A binder for this site must fit a surface that is partly greasy and partly polar, where helices, loops and a strand lay hydrocarbon side chains beside charges and exposed backbone. Covering the first kind of group releases water favorably, while burying the second without a partner costs energy. The target is a molybdenum cofactor biosynthesis protein from an unclassified Chloroflexota bacterium, and the binder is an 85-residue helical miniprotein.

Target sequence: MINLTASILTISDRSYAGTRPDSAGPKIIELLKTKNIAIINYAIVPDEIDLITKKLSEWINEGSSRIIFTTGGTGFAPRDNTPEATKLVIEKETPGISEYIRKKSAEITPHAILSRGISGISKTTLIINLPGSPKAACESIEFIINVLPHAVELIMEDSNSEKNH

Starting binder: MLDMVEEAIQLALEEGMAYAAYAYHVLARWAVEHGDEEGLRLAYEAKRLVQKALMGAISEEEFRRRMEEYLRRYREYKERVERAQ

Modelled complex:
């Protein structure tokens, strides 16, 4: 049985300011529940690099989440800085994850290529940037969910996790 | 901000229990910023309820019953806070 744990960070000026409830975070949480992934943390920060980086570092250092999903801040708007904040905390890039998300999303809409989302590893945590719309974020998770258990296994294991790899 | 918490609780009853996650996060942040211990306790109560429901420890029907009672208590709390202003 795979025991994955995740935290969800919504990056949104409007949700942070309280002008309407965040819907992306809750939809992601519901999806992850159907996949038997335990939810550890949920938070909202505005589109500010320092606040995004601070929250990511906090959860990475806490070490209770194997995966951090971010939603929002991956487009071309001036305050879309989630990939830049994510780069400041990751130690190893994992570009195949983000490339696959864009590829599969582009089969649905050509606008998917406008995502600047990235993914990477910091300590024992995998960080994955998701689009801000609830639908796109959930689709993105569905595209990659099947490789996440193995990805986490590789991150957590030392030299004995794969016999000769 | 307290009105948004109430809206999120209503969404948890109408649209899906995970909206209570937004509710407790926003309430907890507001309560810490204002030094409001009662608000923080209410936020953690909602957090525990959502966690039980997401883990399957209580049914959706039981979640709705408890969240409806929680909404009534939250409204009383909100009214007290707003009257103190």
């Amino acid at each position: 049985m795979i025991n994955l744990t995740a935290s969800i960070l919504t990056i949104s000026d409007r949700s942070y300011a309280g002008t309407r409830p965040d819907s992306a975070g809750p939809k992601i949480i519901e999806l992850l529940k159907t996949k038997n992934i335990a939810i550890i943390n949920y938070a909202i920060v505005p589109d500010e690099i320092d606040l995004i980086t601070k929250k990511l570092s906090e959860w990475i250092n806490e070490g209770s989440s194997r995966i951090i999903f971010t939603t929002g801040g991956t487009g071309f708007a001036p305050r879309d800085n989630t990939p830049e904040a994510t780069k400041l905390v990751i130690e190893k890039e994992t570009p195949g994850i983000s490339e696959y998300i864009r590829k599969k999303s582009a089969e649905i809409t050509p606008h998917a290529i406008l995502s600047r989302g990235i993914s990477g590893i910091s300590k024992t945590t995998l960080i994955i940037n998701l689009p801000g719309s609830p639908k796109a974020a959930c689709e993105s998770i569905e595209f990659i969910i099947n490789v996440l258990p193995h990805a986490v296994e590789l991150i957590m294991e030392d030299s004995n996790s794969e016999k000769n790899h | 901000m307290l009105d948004m918490v109430e809206e999120a609780i209503q969404l948890a009853l109408e649209e899906g229990m995970a909206y209570a996650a937004y509710a407790y996060h926003v309430l907890a942040r507001w309560a810490v910023e204002h030094g409001d211990e009662e608000g923080l306790r209410l936020a953690y109560e909602a957090k525990r309820l959502v966690q039980k429901a997401l883990m399957g420890a209580i049914s959706e029907e039981e979640f709705r019953r408890r969240m409806e009672e929680y909404l009534r208590r939250y409204r009383e709390y909100k009214e007290r806070v707003e009257r103190a202003q």

All structures and binding effects here are computed, and only experiments could confirm them.

## Round 1: Y22F/H25E/A28N

On the binder's second helix, Tyr22 lies against target Pro21, Asp22, Tyr42 and Ile44 and hydrogen-bonds to the Ser15 backbone. Binder His25 covers target Tyr42, Ala43 and Ile44, bonding to the Ile44 backbone, while binder Ala28 has no steady contact.

The variant is expected to be a stronger binder and becomes the current lead. Phe22 and Glu25 keep the packing but lose both hydrogen bonds, and Asn28 stays uninvolved. Those bonds appear dispensable, though the contacts do not explain the gain.

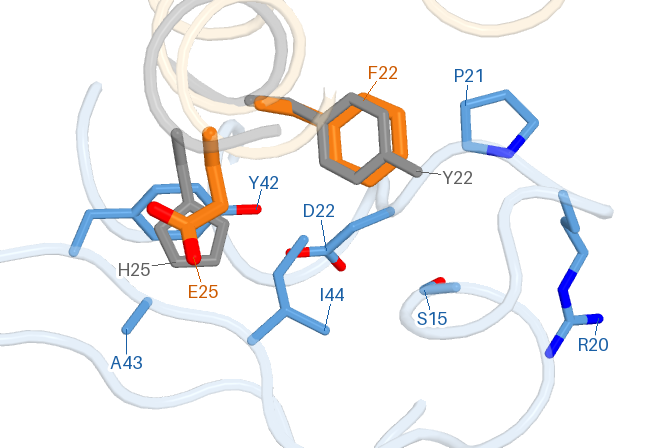
Y22F/H25E near target Ser15, Pro21, Tyr42 and Ile44, with old side chains gray, new ones orange and target residues blue. The close-ups each come from a single predicted structure, whose polar contacts are dashed; the text follows the consensus of the predictions, so the two can differ.

## Round 2: A18G/Y19L

Binder Ala18 nestles against target Pro26, Ile29 and Glu30, with a backbone hydrogen bond to Glu30. Its neighbor Tyr19 rests on target Ser23 and Pro26.

Together the edits are expected to give a weaker binder. Gly18 retains only the hydrogen bond, and Leu19 reaches only Pro26. Elsewhere, binder Leu11 leaves target Pro21, while binder Met17 and Leu54 pick up target Lys33 and Ile39, respectively. These gains probably cannot repay the lost packing, and glycine may also loosen the helix.

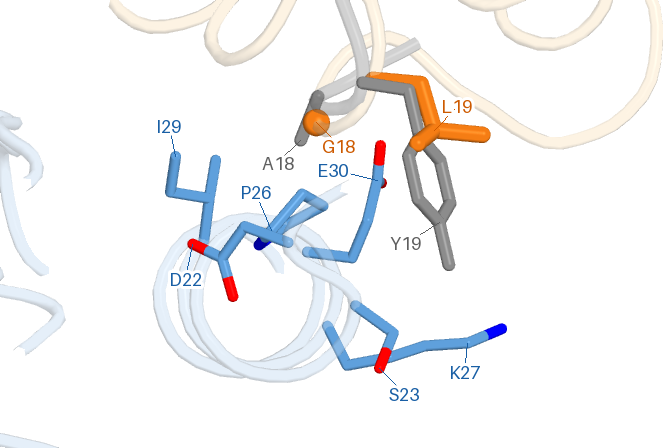
A18G/Y19L beside target Ser23, Pro26, Ile29 and Glu30.

## Round 3: A18L/F22W/R29D

These edits enlarge binder Ala18, against the target helix, and Phe22, between target Pro21 and Tyr42. They also reverse the charge of binder Arg29, which lies on target Tyr16 and hydrogen-bonds to its backbone.

A much weaker binder is expected, with no reliable bound structure. Crowding is plausible, as is the inability of aspartate to donate arginine's hydrogen bond.

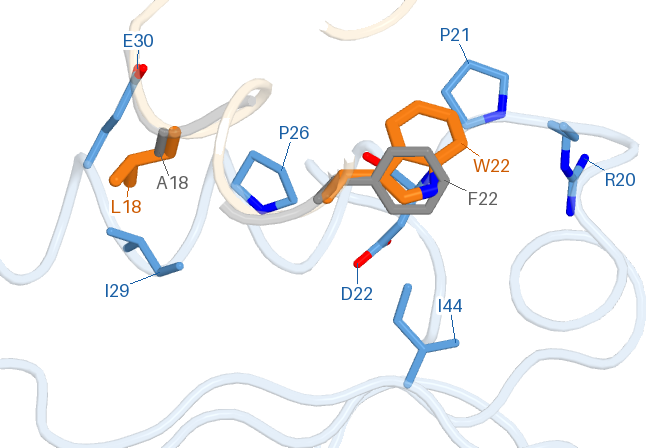
F22W/A18L overlaid on the current lead's pose, near target Pro21, Pro26, Ile29 and Ile44.

## Round 4: M4I/E7A/A18S

In the binder's first helix, Met4 spans the target loop from Gly18 to Pro21, and Glu7 touches Pro21. Binder Ala18 contacts target Pro26, Ile29 and Glu30.

This combination is expected to be a far weaker binder, and its placement is uncertain. Serine may bring an unpaired hydroxyl into a snug contact, or Ala7 may be too short to reach the loop.

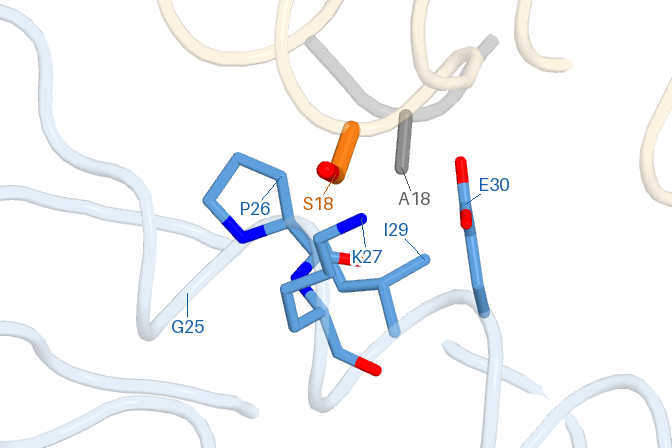
A18S superimposed on the current lead's pose, facing target Pro26, Ile29 and Glu30.

## Round 5: E7L/E15V/R29E

Binder Glu7 meets target Pro21, Glu15 grazes target Lys27 and Glu30, and Arg29 engages target Tyr16.

Again the expectation is a much weaker binder, without a dependable pose. Like aspartate, Glu29 cannot donate a hydrogen bond to the backbone, although the two first-helix edits may share the blame.

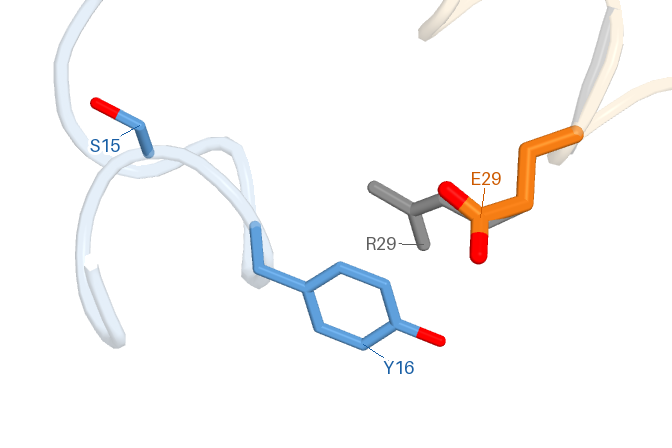
R29E placed on the current lead's pose, next to target Ser15 and Tyr16.

## Round 6: A21E/F22L/E25Q

Binder Ala21, Phe22 and Glu25 all touch target Tyr42, and the latter two also reach target Ile44.

The result is expected to be a far weaker binder, with no clear docking position. Glu21 would press a charge against an aromatic ring, and leucine may fill less space than the broad face of phenylalanine.

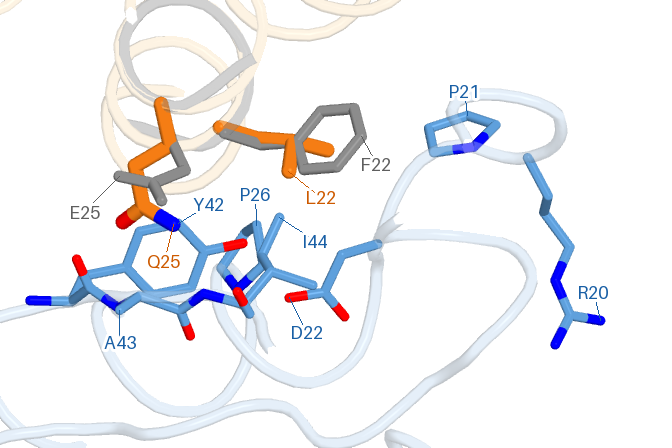
F22L/E25Q laid onto the current lead's pose, near target Pro21, Tyr42, Ala43 and Ile44.

## Round 7: A21V/V26A/R29I

Binder Ala21 touches target Tyr42, Val26 brushes target Ile44, and Arg29 both packs and hydrogen-bonds at target Tyr16.

The edits yield what is expected to be a weaker binder. Val21 adds target Ile29, but Ala26 loses touch and Ile29 of the binder keeps only the packing on Tyr16. Binder Phe22 also leaves target Tyr42, and the backbone bonds from binder Met17 and Ala18 to target Glu30 disappear, suggesting that the helix sits less well.

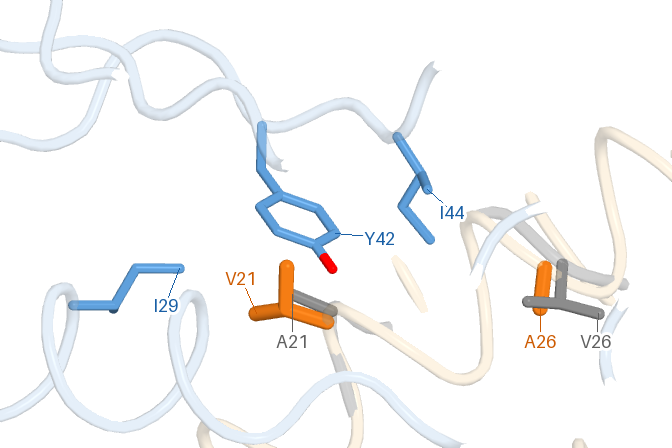
A21V/V26A opposite target Ile29, Tyr42 and Ile44.

## Round 8: Y19L/F22Q

Two binder rings are replaced: Tyr19, over target Ser23 and Pro26, and Phe22, among target Pro21, Asp22, Tyr42 and Ile44.

Without them, the design is expected to be a much weaker binder and has no trustworthy pose. Leu19 still allowed docking in round 2, so suspicion falls on polar glutamine in a largely nonpolar site.

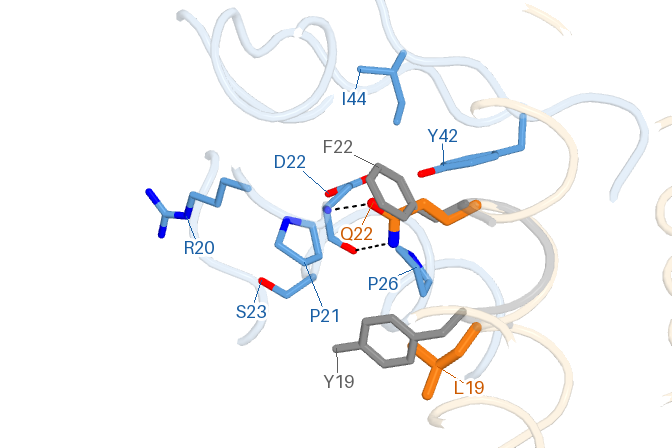
F22Q/Y19L near target Pro21, Ser23, Pro26 and Tyr42.

## Round 9: M4I/A21L/E68R

Binder Met4 covers the target loop from Gly18 to Pro21, and binder Ala21 meets target Tyr42. Glu68, on the binder's fourth helix, has no steady contact.

A much stronger binder is expected, and all three edits enter the current lead. Ile4 and Leu21 keep their predecessors' partners, Arg68 makes no lasting contact, and binder Glu25 lets go of target Ile44. Leucine may cover more of the Tyr42 ring, but no edit can be credited alone. Ile4 is evidently tolerated here, which points to Ala7 or Ser18 in round 4.

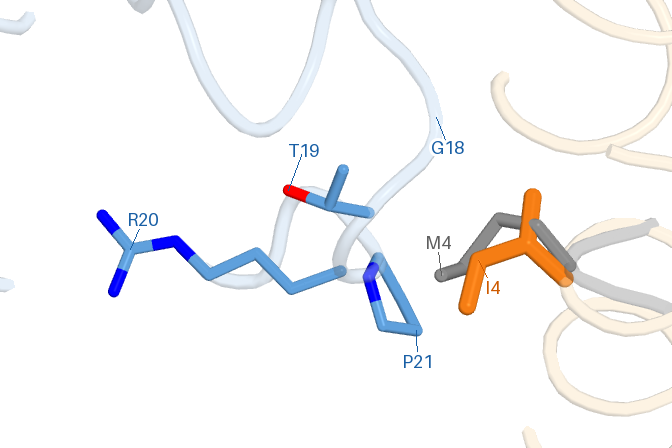
M4I against target Gly18, Thr19, Arg20 and Pro21.

## Round 10: E15Y/Y19R/E25M

In the current lead, binder Glu15 forms a salt bridge with target Lys27. Binder Tyr19 covers target Ser23 and Pro26, and binder Glu25 touches target Tyr42 and Ala43.

This variant is expected to be a far weaker binder and finds no convincing pose. Removing an acid and adding arginine near Lys27 could turn attraction into repulsion.

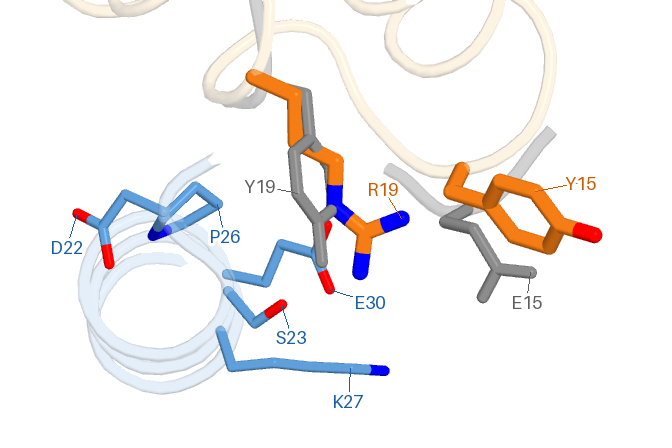
Y19R/E15Y beside target Ser23, Pro26, Lys27 and Glu30.

## Round 11: V32K/R64K

Neither binder Val32, on the second helix, nor Arg64, on the fourth, steadily touches the target.

The design is expected to be about as strong a binder as the current lead, which stays in place. Both lysines also remain clear of the interface, probably explaining the indifference.

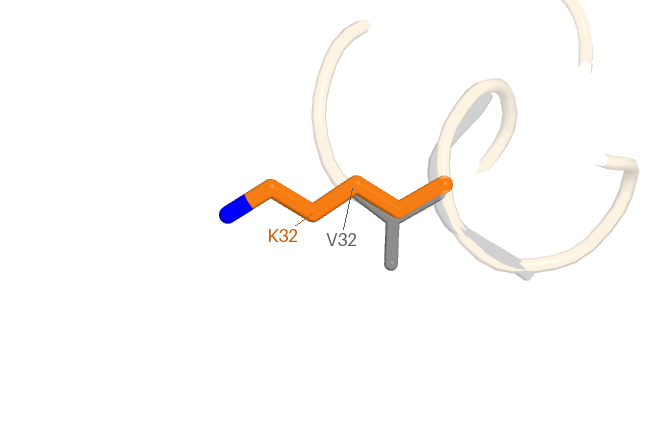
V32K, with no target residue near enough to draw.

## Round 12: A18M/F22R/E25Y

Binder Ala18 abuts the target helix, and Glu25 meets target Tyr42 and Ala43. Between them, binder Phe22 touches target Ser15, Pro21, Asp22, Tyr42 and Ile44.

The expected outcome is a much weaker binder with no well-defined complex. Methionine may overfill alanine's space, while arginine would bury a charge where a nonpolar ring sat.

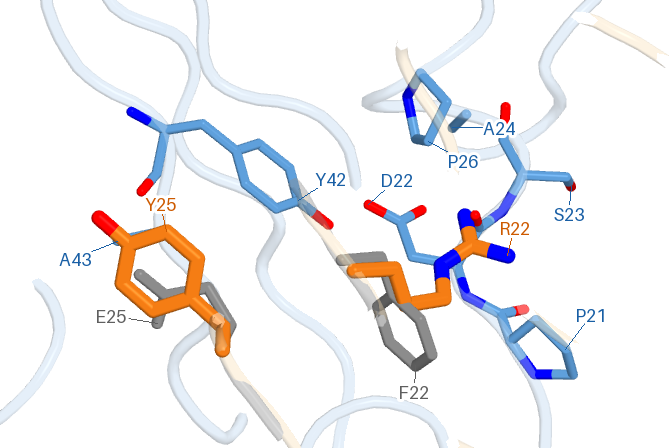
F22R/E25Y overlaid on the current lead's pose, near target Pro21, Asp22, Tyr42 and Ala43.

## Round 13: L21F/E25D/R29Y

Binder Leu21 and Glu25 share target Tyr42, and binder Arg29 holds target Tyr16.

Changing all three is expected to make a far weaker binder, whose position cannot be established. The two rigid rings may fit poorly, and aspartate has less reach and helix propensity than glutamate.

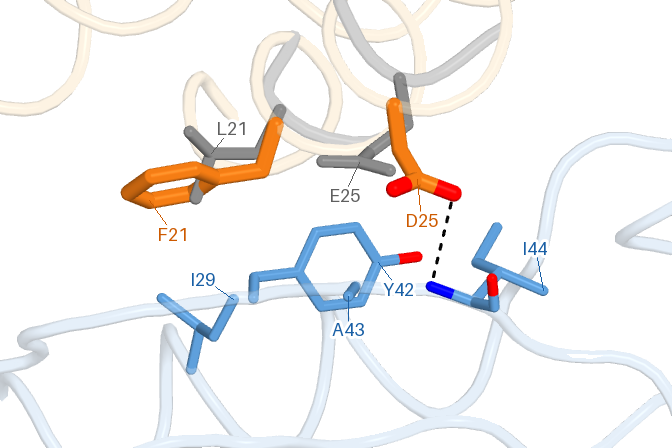
E25D/L21F beside target Ile29, Tyr42, Ala43 and Ile44.

## Round 14: E25Y/R29M

Binder Glu25 lies along target Tyr42 and Ala43, while binder Arg29 hydrogen-bonds to the backbone of target Tyr16.

This pair is expected to produce a much weaker binder, though it still docks. Tyr25 keeps Ala43 and trades Tyr42 for packing and a backbone hydrogen bond at Ile44. Met29 touches Tyr16 without bonding to it. The new hydrogen bond apparently does not offset what is lost.

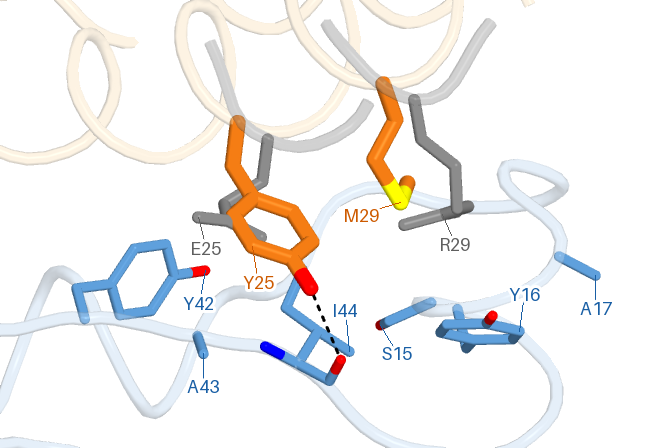
E25Y/R29M near target Tyr16, Tyr42, Ala43 and Ile44.

## Round 15: Y44E/Q51F

Tyr44 and Gln51 sit on the binder's third helix, both without steady target contacts.

The variant is expected to be a stronger binder and takes over as the current lead. Phe51 now rests on target Ile40, while Glu44 stays out of contact. Added nonpolar burial is the likely reason, although Q51F is not tested alone.

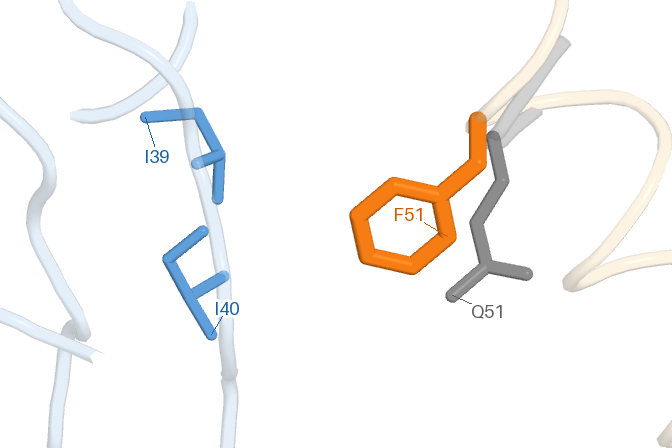
Q51F next to target Ile39 and Ile40.

## Round 16: G16I/Y19R/E60I

Gly16, in a binder loop, skims target Glu30, and binder Glu60 lightly touches target Lys33. Binder Tyr19 covers target Ser23 and Pro26.

A far weaker binder is expected, with no credible pose. Arg19 again removes the ring from Pro26, and isoleucine may strain a turn that glycine accommodates easily.

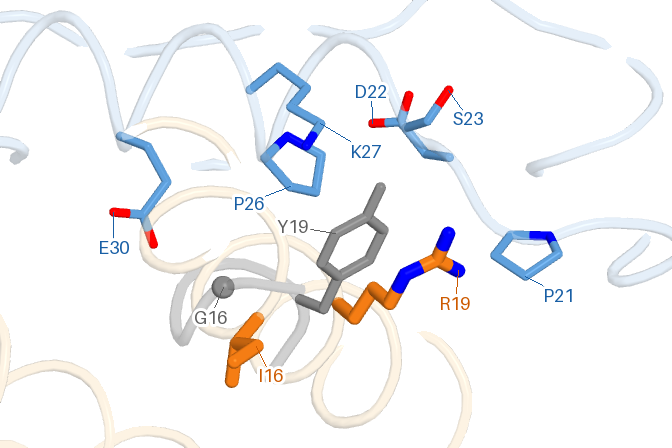
Y19R/G16I superimposed on the current lead's pose, near target Ser23, Pro26, Lys27 and Glu30.

## What the target favors

The best design comes from round 15 and carries M4I/A21L/Y22F/H25E/A28N/Y44E/Q51F/E68R. It is expected to be a much stronger binder than the starting protein, and its interface is predicted with confidence.

Final binder: MLDIVEEAIQLALEEGMAYALFAYEVLNRWAVEHGDEEGLRLAEEAKRLVFKALMGAISEEEFRRRMREYLRRYREYKERVERAQ

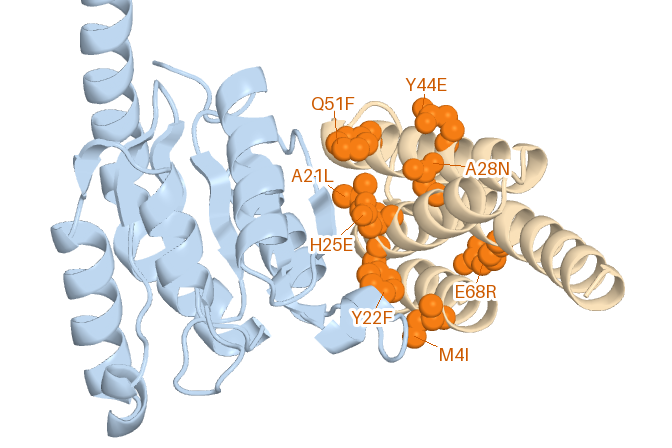
The final complex, with the target pale blue, the binder pale orange and side chains changed from the start as orange spheres.

Because the edits come in groups, each positional preference is an inference. The predictions favor an interface built on the binder's second helix. It needs a small nonpolar Ala18 against target Pro26, Ile29 and Glu30, an aromatic Tyr19 over target Pro26, and Phe22 between target Pro21, Tyr42 and Ile44. Binder Leu21 and Glu25 suit target Tyr42, and binder Arg29 supplies both packing and a hydrogen bond at target Tyr16.

Around this core, the predictions favor nonpolar side chains: binder Ile4 and Leu11 at target Pro21, Phe51 on target Ile40, and Leu54 against target Ile29 and Lys33. They disfavor enlarging Ala18 or swapping it for glycine or serine, putting charged or strongly polar residues at binder positions 19, 21 or 22, and giving up Arg29.